The target is a DUF1876 domain-containing protein.

Target sequence: MQEKRWHVEVHIDEDDDGRTRATARLQTADDTRVSGTGVARLHPGDSDVPEIGDEIAASRALSDLAHNLLECAAGDIEALTRKPVRLDH

Starting minibinder sequence: PPPLRYGDDPDDYVDDPELGPPTPEEREVAREIMLELRERGASYSQISAAIAEFIRRRRAALQ

Predicted complex (target, then binder):
């Protein structure tokens, strides 16, 4: 049995007007690169708690990464099932 | 007091440089799209794509 290890890196940017943007990047064995984005913008009337914005944006970025990774798998399956099935016997 | 709100600016979901910024009318509809899809569990990429599709269709219809 062989174990595979994947790494996800989350980068978080907070700006001065209450927006937090996170980018999650998956890189496997130097070949596959998938990313996801999450944003959280605090409503102007709400009190700022920076850790909450970070958590929300990061969570949304990881969810977006998961969706985009599943889309990659769907695309790979479609490529296999859409191959010409015209077999010469 | 109302609950904390995050991600309610549709401009944060428009990342296609060819579209440019939404008009005020486009932004209002984009906000509705964003809120509805987020309630249904859509991810950033799904919301961004839906907003971009709406903007492209609206601008094409106005030409």
């Amino acid at each position: 049995m062989q174990e595979k290890r994947w790494h996800v890196e989350v980068h978080i940017d907070e700006d001065d007007d209450g927006r937090t943007r996170a980018t999650a990047r998956l890189q496997t064995a130097d070949d596959t690169r998938v990313s996801g984005t999450g944003v959280a913008r605090l409503h102007p009337g709400d009190s700022d708690v920076p850790e909450i914005g970070d958590e929300i944006a990061a969570s949304r970025a990881l969810s977006d990464l998961a969706h985009n990774l599943l889309e990659c798998a769907a695309g790979d399956i479609e490529a296999l099932t859409r191959k010409p099935v015209r077999l010469d016997h | 007091p109302p609950p904390l709100r995050y991600g309610d600016d549709p401009d944060d979901y428009v990342d296609d440089p060819e579209l440019g910024p939404p008009t005020p009318e486009e932004r209002e509809v984009a906000r509705e799209i964003m809120l509805e899809l987020r309630e249904r569990g859509a991810s950033y990429s799904q919301i961004s794509a839906a907003i971009a599709e709406f903007i492209r269709r609206r601008r094409a219809a106005l030409q």

All structures and outcomes here are computed predictions, not laboratory measurements.

## Design 1: G7Q

G7Q replaces a binder loop glycine whose backbone hydrogen-bonds to that of target R41. The design is predicted to bind far better and becomes the current lead. Q7 keeps the bond and rests against target H43. Nearby, binder Y6 gains a hydrogen bond to the target's G53 backbone, D8 forms a salt bridge with target R60, and L4 shifts from target D46 to V49, although binder Y44 loses a backbone bond to target D64. Replacing flexible glycine may steady the whole loop.

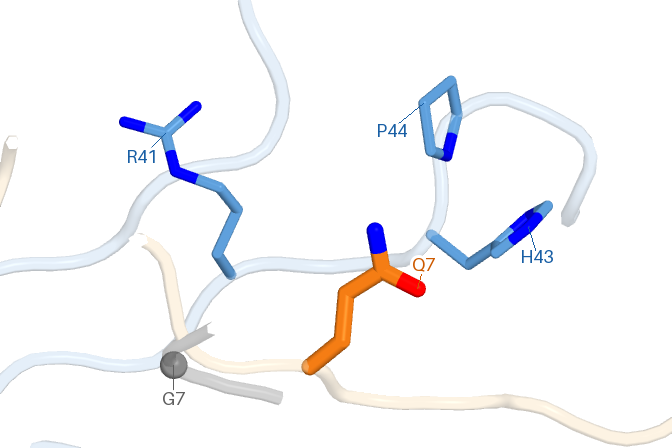
G7Q near target R41, H43 and P44, with the old binder laid onto the new pose (old side chain gray, new orange, target residues blue). Throughout, dashed lines are the polar contacts of just the one model drawn; the text goes by what most predictions agree on, which may be fewer bonds.

## Design 2: D12P+Y13L

D12P+Y13L changes two loop residues that touch target V39, with D12 also forming salt bridges to target R19 and R41. The pair is predicted to weaken binding greatly. No reliable pose emerges, so the cause is uncertain, but lost charge pairing and proline's restricted backbone are both plausible.

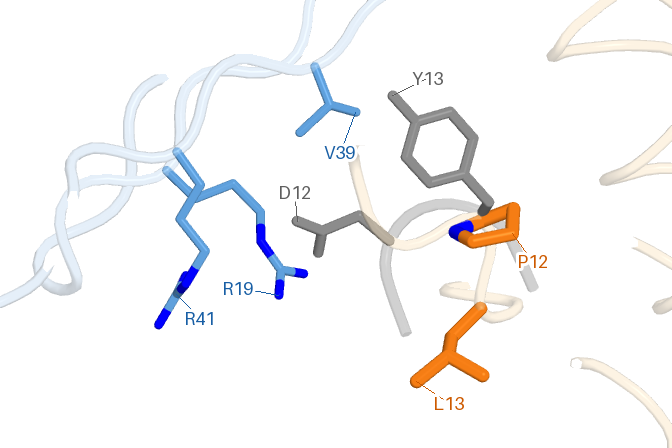
D12P+Y13L with target R19, V39 and R41.

## Design 3: Y6S+Q46N

Binder Y6 nestles among target A40, R41, L42, I52, G53 and I56, while Q46, in the binder's second helix, touches target H67. Y6S+Q46N comes out behind in the prediction. N46 keeps its contact and adds a hydrogen bond to H67, but S6 makes no lasting contact, which points to the missing ring as the likelier cause.

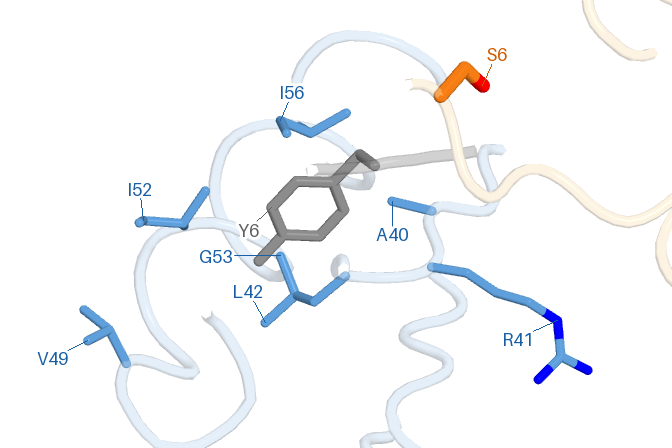
Y6S with target A40, R41, L42, V49, I52, G53 and I56.

## Design 4: L4I

L4I alters a loop leucine lying against target V49. Predicted binding is essentially unchanged, and the current lead stays. I4 reaches target I52 as well as V49, and binder Q7 and Y44 gain hydrogen bonds to target H43 and D64, respectively. These additions bring no evident benefit; the two similar hydrophobic side chains appear interchangeable here.

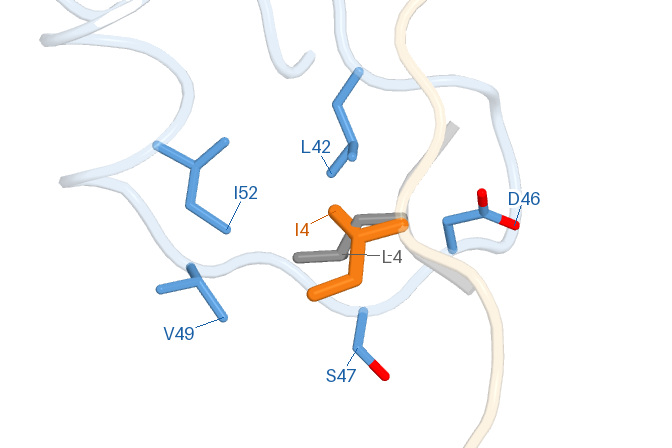
L4I with target L42, D46, S47, V49 and I52.

## Design 5: V14I+S43T

V14I+S43T involves two loop positions: V14 has no stable target contact, and S43 touches and hydrogen-bonds to target D64. The pair is predicted to strengthen binding, and both substitutions are carried forward. T43 retains the D64 interactions and also touches target S63, while I14 still has no stable partner. Threonine's extra methyl group may improve the fit against the target helix, though an indirect contribution from I14 cannot be excluded.

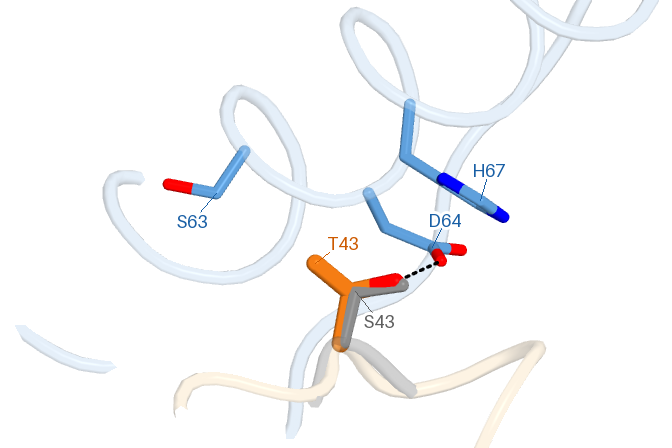
S43T with target S63, D64 and H67.

## Design 6: L4I+L35R

L4I+L35R revisits the leucine beside target V49 and changes a first-helix residue that has no persistent target contact. This design comes out ahead in the prediction and becomes the current lead. I4 now leans on target I52, and binder P3 gains contact with target D46 and a backbone hydrogen bond to target S47. R35 does not steadily engage the target. Since L4I alone was neutral earlier, the gain may reflect an indirect effect of R35 or the combination of substitutions now present.

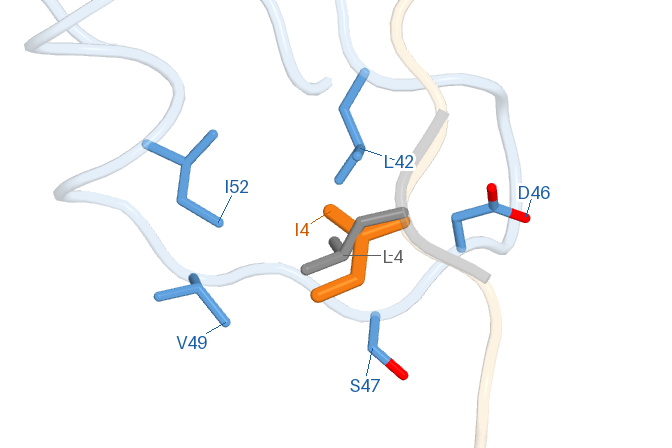
L4I among target L42, D46, S47, V49 and I52.

## Design 7: R5E+Y6L

Binder loop residue R5 hydrogen-bonds to target H43 and forms a salt bridge with target D46, next to the pocket filled by Y6. R5E+Y6L is predicted to diminish binding. E5 keeps only backbone-mediated bonds, L6 touches only target I56, and binder P3 and D8 lose their interactions. Both the charge reversal beside D46 and the poorer filling of the pocket probably contribute.

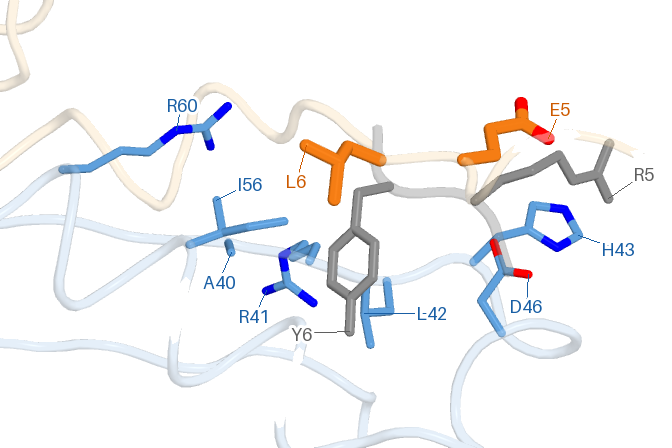
R5E+Y6L with target A40, R41, L42, H43, D46, I56 and R60.

## Design 8: R5D

R5D alone replaces the arginine that engages target H43 and D46. The design is predicted to bind far worse. D5 leaves both partners for the target's R41 backbone and R60, binder I4 and Y6 shift their contacts, and P3 loses its hold. Repulsion from D46 may displace the loop, at a cost the new salt bridge to R60 does not repay.

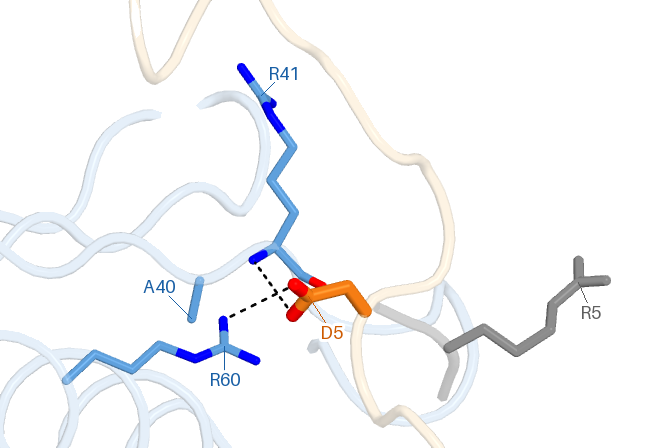
R5D near target A40, R41 and R60, with the old binder laid onto the new pose.

## Design 9: D9E+Y44F

Loop residue D9 forms a salt bridge with target R41, and Y44, in the second helix, lies against target T37, V39 and D64. D9E+Y44F falls far behind in the prediction. The complex cannot be modelled reliably, so contacts offer no explanation. Either the longer acid or the missing hydroxyl could matter, conservative as both changes seem.

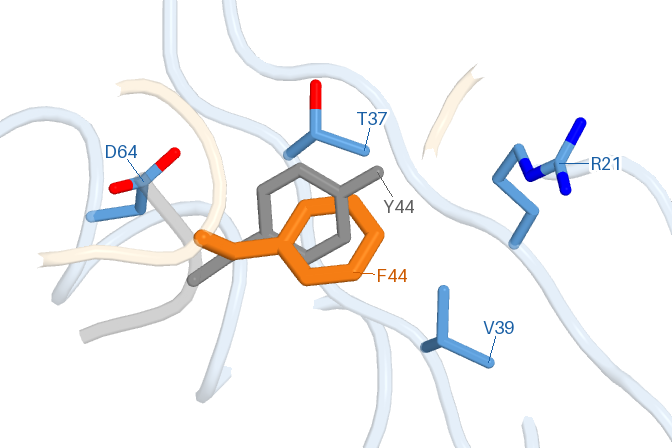
Y44F with target R21, T37, V39 and D64.

## Design 10: Q7D

Q7D changes a residue whose only steady contact in the current lead is its backbone bond to target R41. The prediction is about level, and Q7 is retained. D7 preserves that bond and adds packing and a hydrogen bond with target H43, while binder D8 loses its salt bridge to target R60. Gain and loss may cancel.

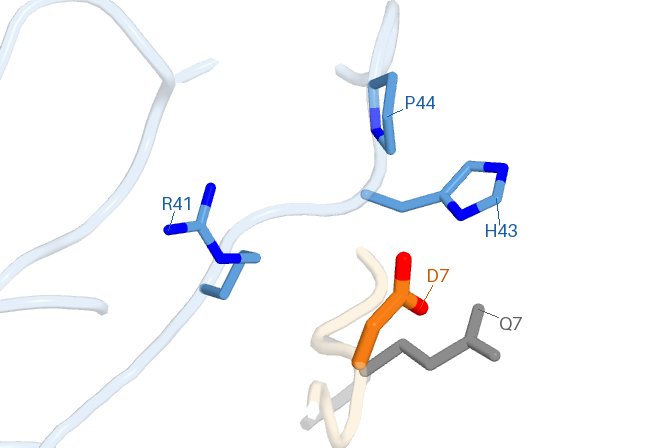
Q7D with target R41, H43 and P44.

## Design 11: P3V+Q7G

P3V+Q7G replaces the loop proline beside target D46 and S47 and restores glycine opposite target R41. The design is predicted to bind worse. Both positions keep their contacts, which therefore do not explain the result. Greater loop flexibility is a possible cause, consistent with the effect of G7Q.

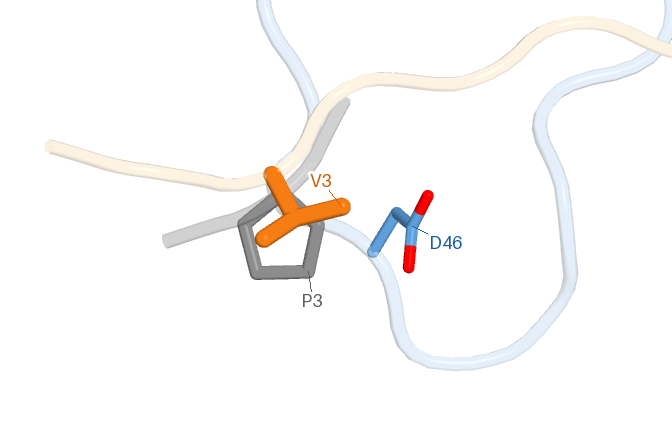
P3V with target D46.

## Design 12: Y13P+Y44W

Binder Y13 only grazes target V39 and R60, whereas Y44 sits against target T37, V39 and D64. Y13P+Y44W is predicted to weaken binding sharply, and no dependable binding arrangement is found. Proline may distort the loop, or tryptophan may be too bulky for its site; the two effects cannot be separated.

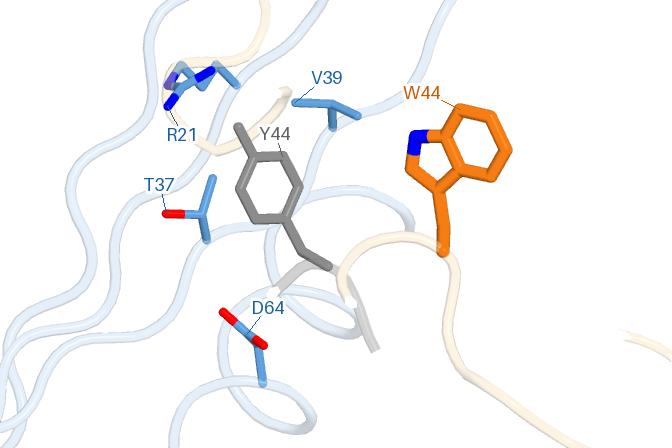
Y44W near target R21, T37, V39 and D64, with the variant laid onto the earlier design's pose.

## Design 13: P3V+S45E

P3V+S45E changes the proline near target D46 and S47, together with a second-helix serine that hydrogen-bonds to target D64 and N68. The design comes out far behind in the prediction, without a trustworthy pose. A larger, negative side chain beside D64 is a likely liability, although P3V is never tested alone.

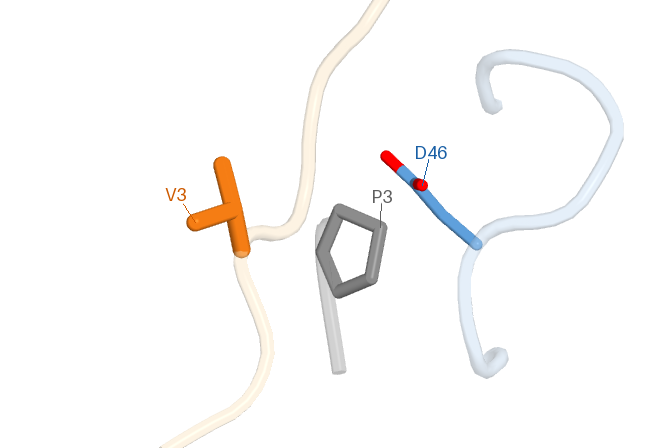
P3V beside target D46.

## Design 14: Y44R

Y44R exchanges the aromatic ring on target T37, V39 and D64 for a flexible cation. It is predicted to diminish binding greatly. R44 hydrogen-bonds to T37 and still touches D64, but loses V39 and approaches target R21. Binder P3 also loses its contacts. Charge repulsion probably compounds the loss of tyrosine's particular fit.

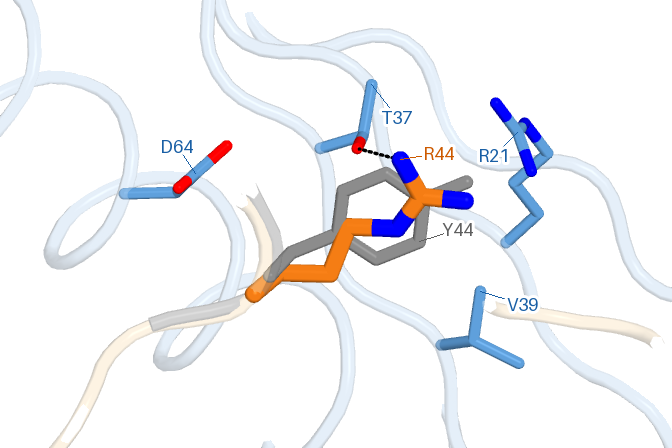
Y44R with target R21, T37, V39 and D64.

## Design 15: Y6M

Y6M replaces only the pocket tyrosine, which spans target A40 to L42 on one side and I52, G53 and I56 on the other. The design is predicted to bind worse. M6 retains much of this packing but loses I52 and G53, including the hydrogen bond. Binder P3 disengages, and R5 loses a hydrogen bond to target H43. Like serine and leucine, methionine seems unable to match tyrosine's reach and shape.

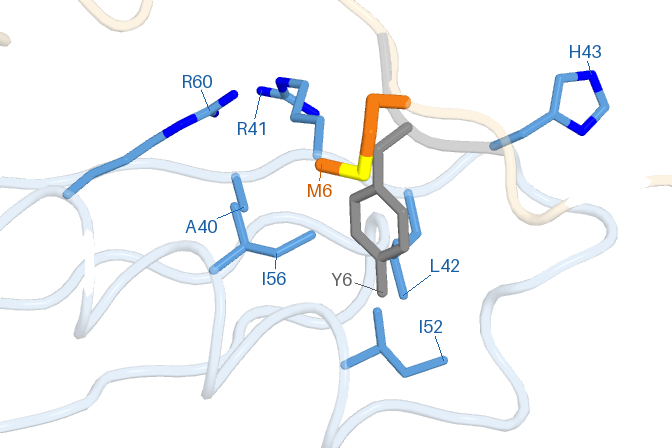
Y6M with target A40, R41, L42, H43, I52, I56 and R60.

## Design 16: I4Y+Q7R

I4Y+Q7R enlarges the residue touching target I52 and the one backbone-bonded to target R41. The pair is predicted to weaken binding. Y4 adds contacts with target S47 and V49, and R7 with target H43 and P44, but binder P3 loses its contacts and D9 no longer packs against R41. The larger side chains may gain their contacts at their neighbours' expense.

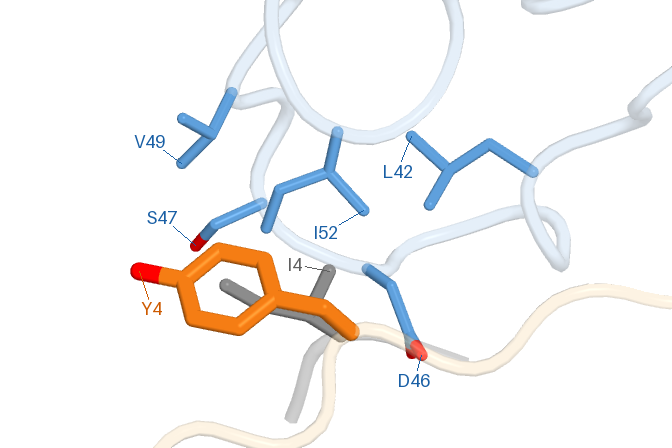
I4Y with target L42, D46, S47, V49 and I52.

## What the target favors

The best design overall is design 6, which carries L4I+G7Q+V14I+L35R+S43T and is predicted to bind far better than the starting minibinder.

Final sequence: PPPIRYQDDPDDYIDDPELGPPTPEEREVAREIMRELRERGATYSQISAAIAEFIRRRRAALQ

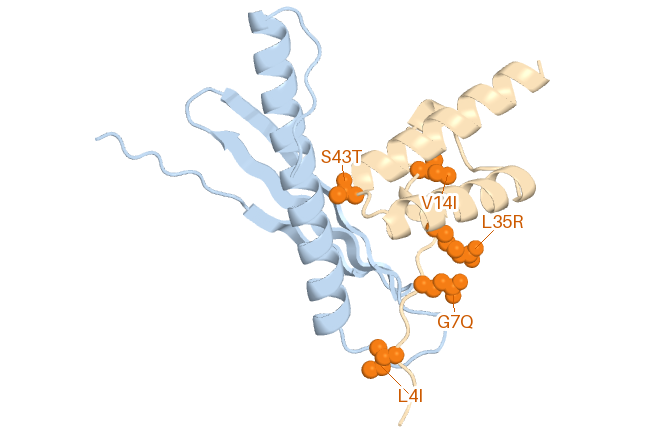
The final complex, with the target pale blue, the binder pale orange and side chains that differ from the start as orange spheres.

The predictions favor a binder whose N-terminal loop pairs its backbone with target R41, H43 and S47. Within that loop, they prefer arginine at position 5 beside target D46, tyrosine at 6 reaching target I52 and G53, and glutamine or aspartate over glycine at 7. Proline at 3 and a medium-sized aliphatic residue at 4 also fit, on less direct evidence.

Elsewhere, the favored interface sets binder D8, D9, D12 and D15 against the target's arginines and binder Y44 on target T37 and V39. Small hydroxyl-bearing residues at binder positions 43 and 45 hydrogen-bond to target D64.

The predictions disfavor an acid at binder position 5, a smaller side chain at 6 and arginine at 44. Paired substitutions also suggest caution with proline at 12 or 13, other aromatics at 44, and glutamate at 9 or 45.